Biochemist: Which surface of the target, the bacterial addiction module toxin RelE, does this 94-residue minibinder cover?

The target sequence: MAWKVEYKQGVLKDVSGLDRQVQRRLKKFIEELSQQDDPRLKGKALRGAERLWRYRVDDYRIVCEILDQTITIYVIRIGHRKDIYL

The starting binder: MKNLKVKKDGYSYSITKQETPNLYEAIIKDKDGNLVGDFLIVLEFGEKDGKPSVVVMEAIRIKSKDDKLGNKLLKKAVKLFAKKNKLILLPSKQ

Predicted complex (target, then binder):
Amino acid sequence: MAWKVEYKQGVLKDVSGLDRQVQRRLKKFIEELSQQDDPRLKGKALRGAERLWRYRVDDYRIVCEILDQTITIYVIRIGHRKDIYL
Amino acid sequence: MKNLKVKKDGYSYSITKQETPNLYEAIIKDKDGNLVGDFLIVLEFGEKDGKPSVVVMEAIRIKSKDDKLGNKLLKKAVKLFAKKNKLILLPSKQ
């Protein structure tokens, strides 16, 4: 059963500034993620935030909520990765 | 928790609670209003020795012009946020 993919308002703006090849790779990854029985298995849980999951595609991070009740992957943000130590 | 919005030393700093619990967005701009950094951070609130505390659990860069400067200013933004909310800022758990 395929998961629904929804995008939080603003995500399309974040993506629109990226190289077209990068956009296609992100789209492909998200489409493949939606076909998994459990999309959590391809990602990592964000510590301290229930239901938030993070995925890596090249130098980018995809942050999602995984909503079991509606079988929905809700894409919150896509950002460029770099380690930040505080 | 009170959102942060201040101007200091030529920059503006904001940290704004997002819809998802514990999720915040940090926006830093220069004095001309140009974006310096946009960050997504996960904060966990707690207690240390009877006093309220905060720790950054995750930090993700959305966009920055100068990663080194952006990281430095993010650290300052979190410190200002903790001060405004009278919280002890604990070492990051990343």

Structural biologist: It covers a stretch of RelE's sheet, including L52, V63 and R77, along with the loop around L46 and R47 and the tail from R81 to L86. The structures and binding outcomes here are all computational estimates, and none has been measured.

Biochemist: Each variant is compared with the parent sequence, the best design so far. How does L74M in the binder alter the interaction?

Structural biologist: The predicted interaction is essentially unaltered, so the parent stays. Methionine, also hydrophobic, reaches from the helix to target I84 and L86 as leucine does. Elsewhere, binder A59 gains a backbone hydrogen bond to target I84, while binder D67 loses its salt bridge to target K82.

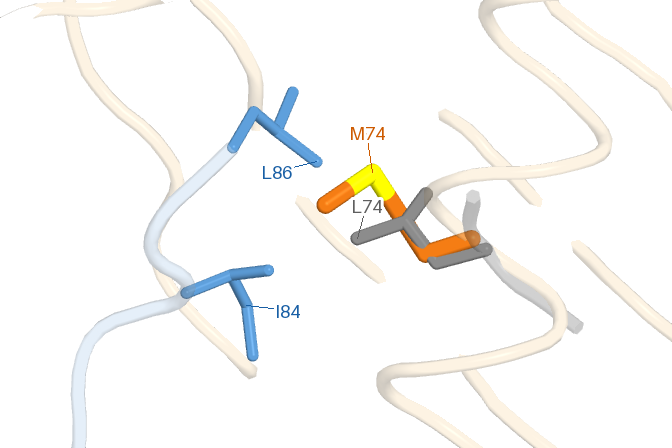
L74M beside target I84 and L86, with the old side chain gray, the new one orange and target residues blue. These views use one predicted model apiece and draw its polar contacts as dashes; some don't hold up in repeat predictions, and the text doesn't count them.

Biochemist: Can K93F be regarded as beneficial for engaging the target?

Structural biologist: No, it is predicted to be detrimental. This loop lysine only grazes target R47, and the variant has no reliable pose, so the contacts leave the loss unexplained.

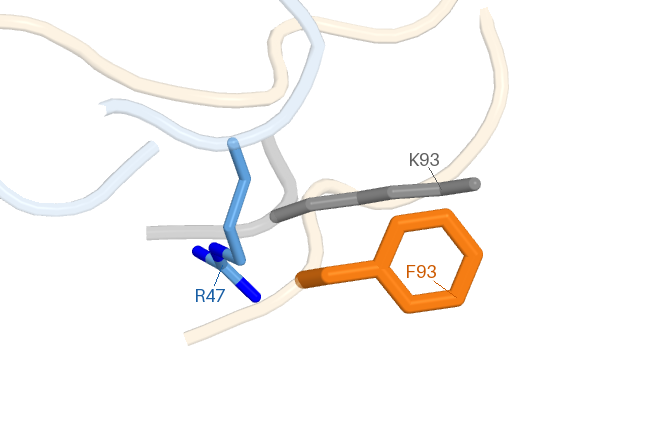
K93F near target R47.

Biochemist: Should I expect Q18L, V42E and K75F together to leave binding intact, or change it?

Structural biologist: Expect a change for the worse, with no dependable pose. In the parent, loop residue Q18 hardly reaches RelE, V42 in strand 4 rests against target G48 and A49, and helical K75 contacts target Y85 and L86. Burying a charge at 42 could be costly, but the three effects cannot be separated.

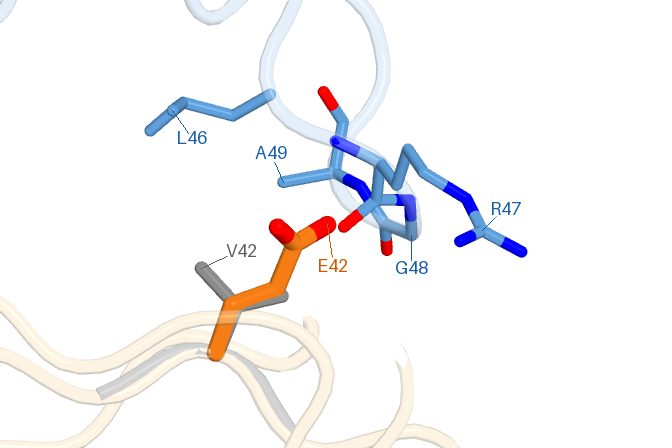
V42E overlaid on the parent's pose, beside target L46, R47, G48 and A49.

Biochemist: How would you tag V55I: better, worse or tie?

Structural biologist: A predicted tie, so valine stays. Neither side chain at this strand 5 position makes lasting contact with RelE, which probably explains why the extra carbon matters little.

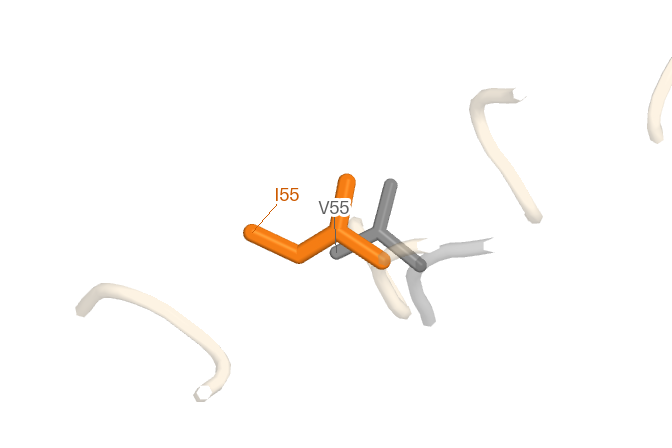
V55I, with no target residue close enough to draw.

Biochemist: What does R61P do to the interaction?

Structural biologist: It greatly enhances the predicted interaction and joins the parent sequence. The arginine, in strand 5, lies against target K82 and I84 and shares a backbone hydrogen bond with target H80. Proline lacks that bond but keeps both packing partners and adds target R81. Its ring may hold the backbone in a suitable shape, and removing a positive charge beside R81 and K82 may relieve repulsion.

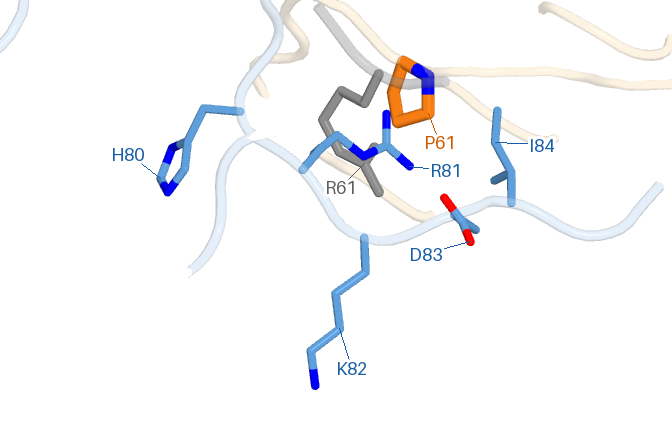
R61P beside target residues H80 to I84.

Biochemist: Is I62Q beneficial on this new parent?

Structural biologist: No, it is predicted to be severely detrimental. The parent's I62, also in strand 5, sits against target R77 and G79 and makes a backbone hydrogen bond to target H80. With glutamine, no convincing pose emerges. A polar, flexible side chain is probably a poor substitute for a branched, hydrophobic one that favors strands.

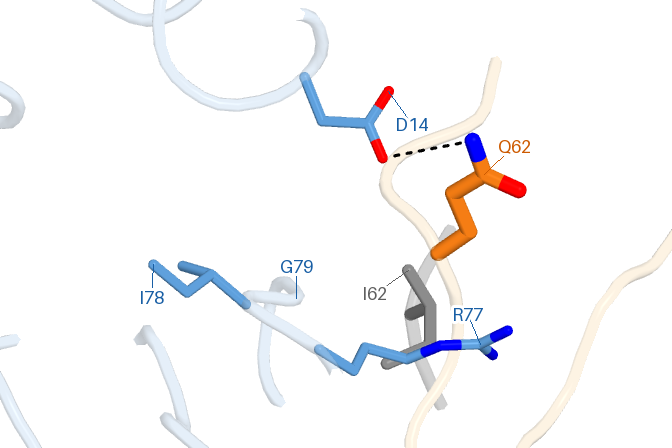
I62Q with target D14, R77, I78 and G79.

Biochemist: Would E25R, V42Y and I60F together leave binding intact?

Structural biologist: They change predicted binding much for the worse, leaving the pose uncertain. All three are strand positions: E25 forms a salt bridge with target R77, V42 meets target G48 and A49, and I60 meets target L46 and V63. Charge reversal and crowding by aromatic rings are both plausible causes.

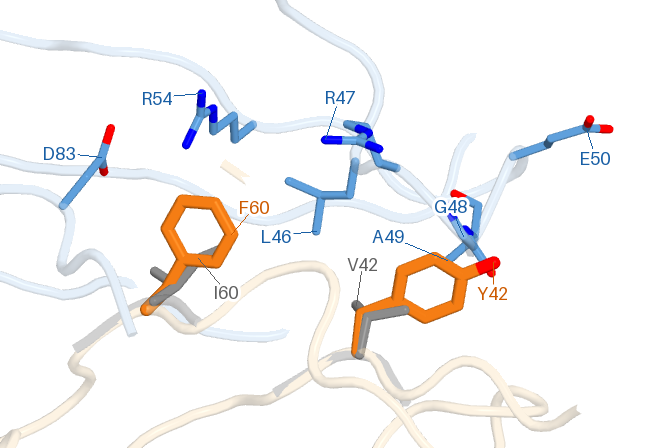
V42Y and I60F overlaid on the parent's pose, near target L46 to E50, R54 and D83.

Biochemist: Better, worse or tie for T20I?

Structural biologist: A tie in the predictions, so it is not kept. The loop threonine touches target L52 and hydrogen-bonds to target E65. Isoleucine gives up the bond and nestles against target L52, E65 and I76. Added packing, with gains elsewhere such as a salt bridge from binder E58 to target R54, may offset the loss.

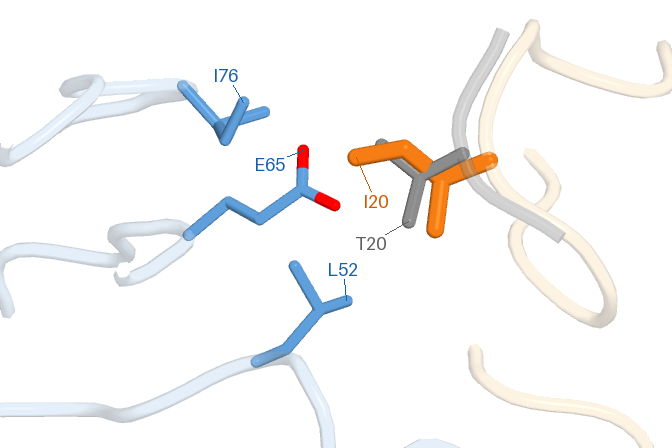
T20I beside target L52, E65 and I76.

Biochemist: How does the E58L substitution alter the interaction?

Structural biologist: The predicted interaction is greatly diminished. Binder E58, in strand 5, lies along target L46 and R47 and hydrogen-bonds to the R47 backbone. Leucine yields no trustworthy pose, perhaps because its side chain offers this basic region neither a hydrogen bond nor a negative charge.

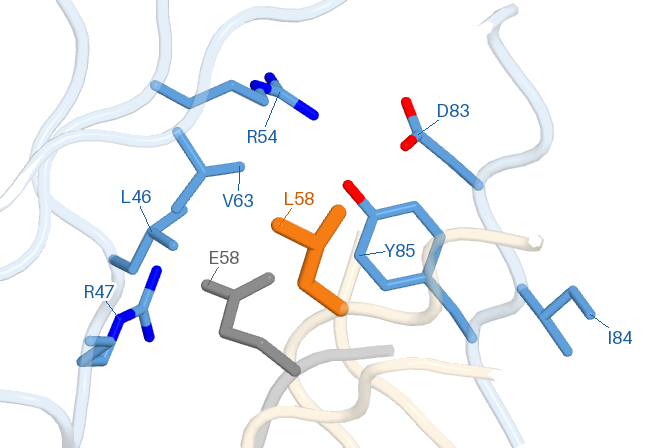
E58L among target residues including L46, R47 and R54.

Biochemist: Does K75Q count as beneficial?

Structural biologist: No, it is predicted to be inconsequential, and lysine stays. Both side chains reach from the helix to target L86, so the charge seems dispensable. Glutamine adds a hydrogen bond to the backbone of target Y85 without evident benefit.

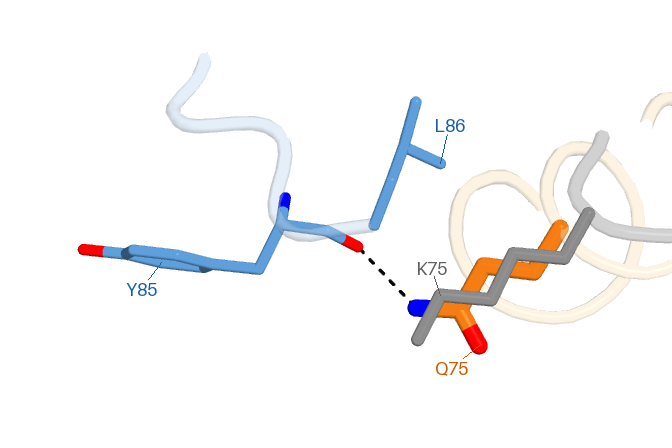
K75Q beside target Y85 and L86.

Biochemist: Should I expect E58Q to change binding?

Structural biologist: Yes, expect it to worsen. Glutamine still touches target L46 but loses both the packing and the hydrogen bond with target R47. Since it is nearly glutamate's shape, this suggests, as E58L does, that the negative charge matters.

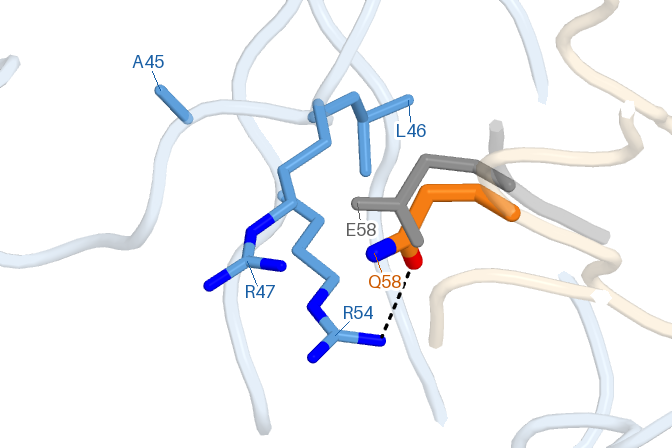
E58Q with target A45, L46, R47 and R54.

Biochemist: Which tag fits M57W: better, worse or tie?

Structural biologist: Worse, by prediction. Methionine in strand 5 covers target R47 and G48, whereas tryptophan keeps only R47. Despite some gains along RelE's tail, binder L74 and S92 lose target L86, and binder K93 loses its backbone hydrogen bond to R47. The bulky ring may unsettle the surrounding fit.

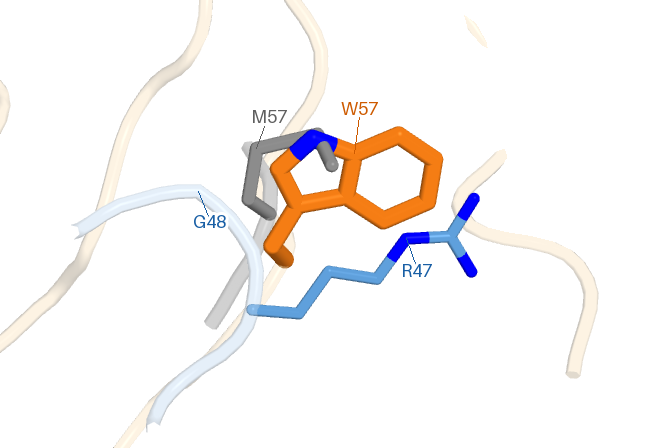
M57W beside target R47 and G48.

Biochemist: How does N71D affect the interaction?

Structural biologist: The predicted interaction is enhanced, and N71D is carried forward with R61P. Aspartate preserves this helix position's packing against target I84 and adds a salt bridge to target R81. Supplying a complementary charge at almost the same size is the likely advantage.

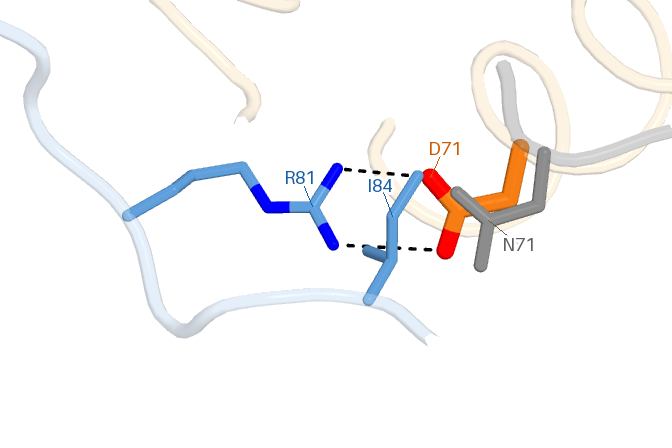
N71D beside target R81 and I84.

Biochemist: Can I60F on its own be regarded as beneficial?

Structural biologist: No, it is modelled as detrimental. Isoleucine spans the hydrophobic pair of target L46 and V63. Phenylalanine keeps V63 but trades L46 for RelE's own R61, suggesting that shape matters here as well as hydrophobicity.

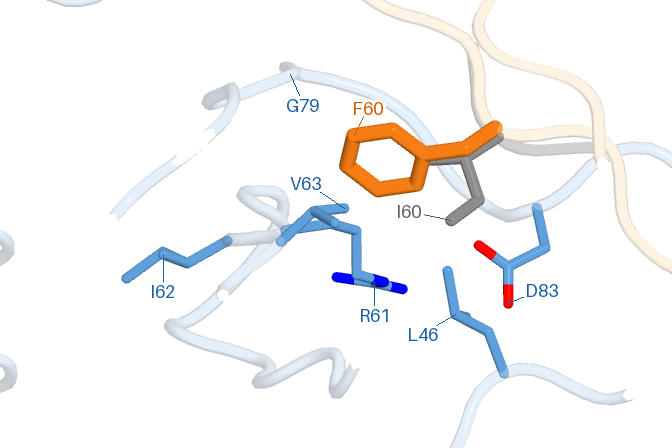
I60F among target residues including L46, R61 and V63.

Biochemist: Do V6E, E25A and K76E together leave binding intact, or change it?

Structural biologist: They change predicted binding for the better, and all three enter the parent sequence. Binder positions 6, in strand 1, and 76, in the helix, have no persistent target contact before or after, while alanine at 25 gives up the salt bridge to target R77. Binder D38 pairs with R77 in this variant. A more negative binder may suit this basic surface, but the contacts do not explain the gain or single out a substitution.

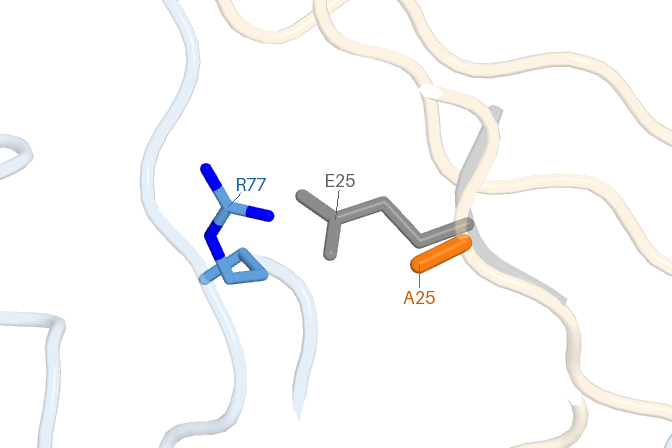
E25A near target R77.

Biochemist: Is the variant with F39W, V42I and K75E better, worse or a tie?

Structural biologist: It is predicted to be worse. Isoleucine at 42 adds target L46 and L52 to its contacts, but position 39, in strand 4, loses target I84, and position 75 loses target L86. Binder V56 and D71 also lose their packing against that tail. A looser hold there may outweigh the gain, though no single substitution can be blamed.

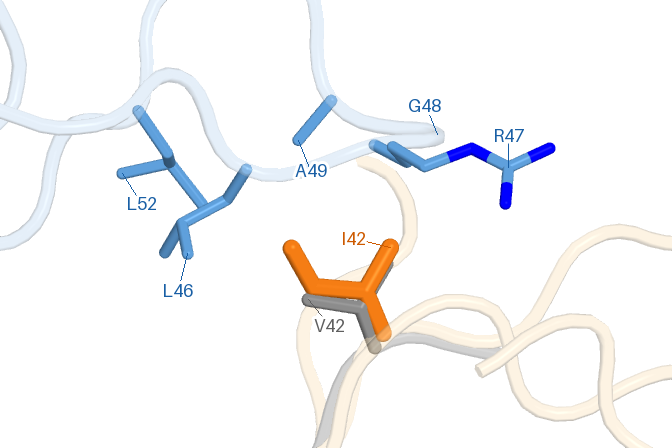
V42I beside target L46 to A49 and L52.

Biochemist: How do P61N, I62V and Q94N together alter the interaction?

Structural biologist: They sharply diminish it in the predictions. Position 61 loses target R81, and the smaller valine at 62 retains target R77 but not I78, G79 or the backbone bond to H80. At the binder's end, the shorter asparagine loses glutamine's hydrogen bond to the target I84 backbone and its contact with Y85. Any of these losses could contribute.

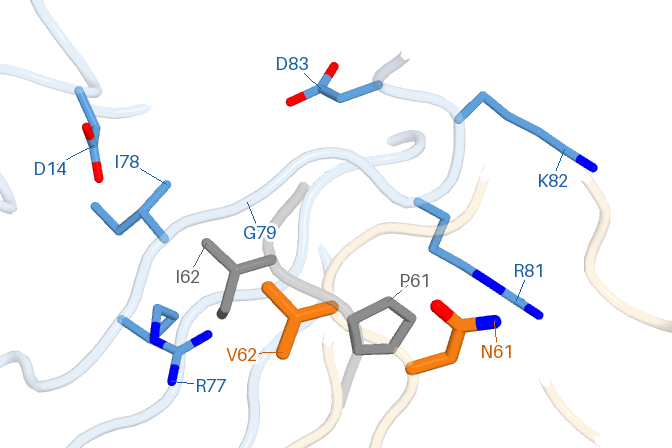
I62V and P61N near target residues including R77, I78, G79 and R81.

Biochemist: Is combining M57N, I60M and S64A beneficial?

Structural biologist: No, these strand 5 substitutions are predicted to be highly detrimental. N57 still contacts target R47, M60 keeps target L46 and V63 while adding R61, and A64 loses only a glancing contact with target R81. The cost may be indirect: despite new contacts with target K82, binder E58 lets go of R47, and binder N22 loses its hydrogen bond to target G48.

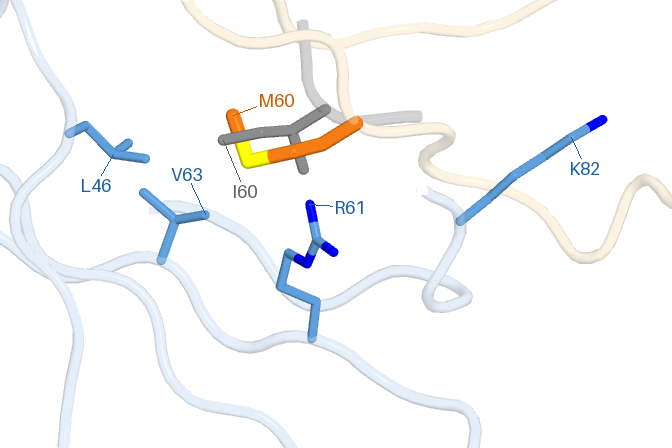
I60M with target L46, R61, V63 and K82.

Biochemist: Should I expect S64Y to preserve binding or change it?

Structural biologist: Expect a large change for the worse. Tyrosine, like serine, only brushes target R81, but the binder shifts: its F39, V56 and I62 lose target I84, L86 and G79, respectively. The original pose may have no room for the ring.

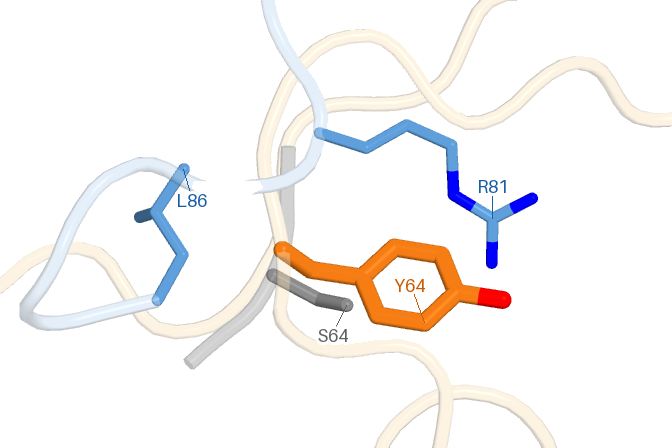
S64Y with the parent binder overlaid on the new pose, showing target R81 and L86.

Biochemist: Which design comes out best overall?

Structural biologist: The one carrying V6E, E25A, R61P, N71D and K76E. Its interface is confidently modelled, and it is predicted to bind far better than the starting design.

Its sequence: MKNLKEKKDGYSYSITKQETPNLYAAIIKDKDGNLVGDFLIVLEFGEKDGKPSVVVMEAIPIKSKDDKLGDKLLKEAVKLFAKKNKLILLPSKQ

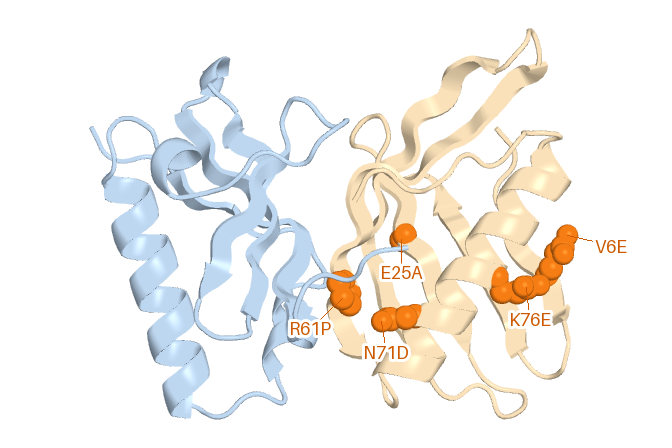
The final complex, with the target pale blue, the binder pale orange and side chains that differ from the start as orange spheres.

Biochemist: What does this target want from a binder?

Structural biologist: The predictions favor a closely fitting strand 5: glutamate at 58 by target R47 and R54, isoleucine at 60 on target L46 and V63, proline at 61 against target R81, and isoleucine at 62 along target R77 to H80. They also favor aspartate at 71 to pair with R81, and apparently packing around target I84 and L86, supplied by binder residues such as F39, V56 and L74.

Acidic residues seem to suit this basic surface, but placement matters: the salt bridge from binder E25 is dispensable in one combination, while variants containing V42E or K75E fare worse. Modest substitutions at binder positions 20, 55, 74 and 75 make little difference. The predictions argue against neutralizing 58, making 62 polar, or placing large aromatic side chains at 57, 60, 64 or 93.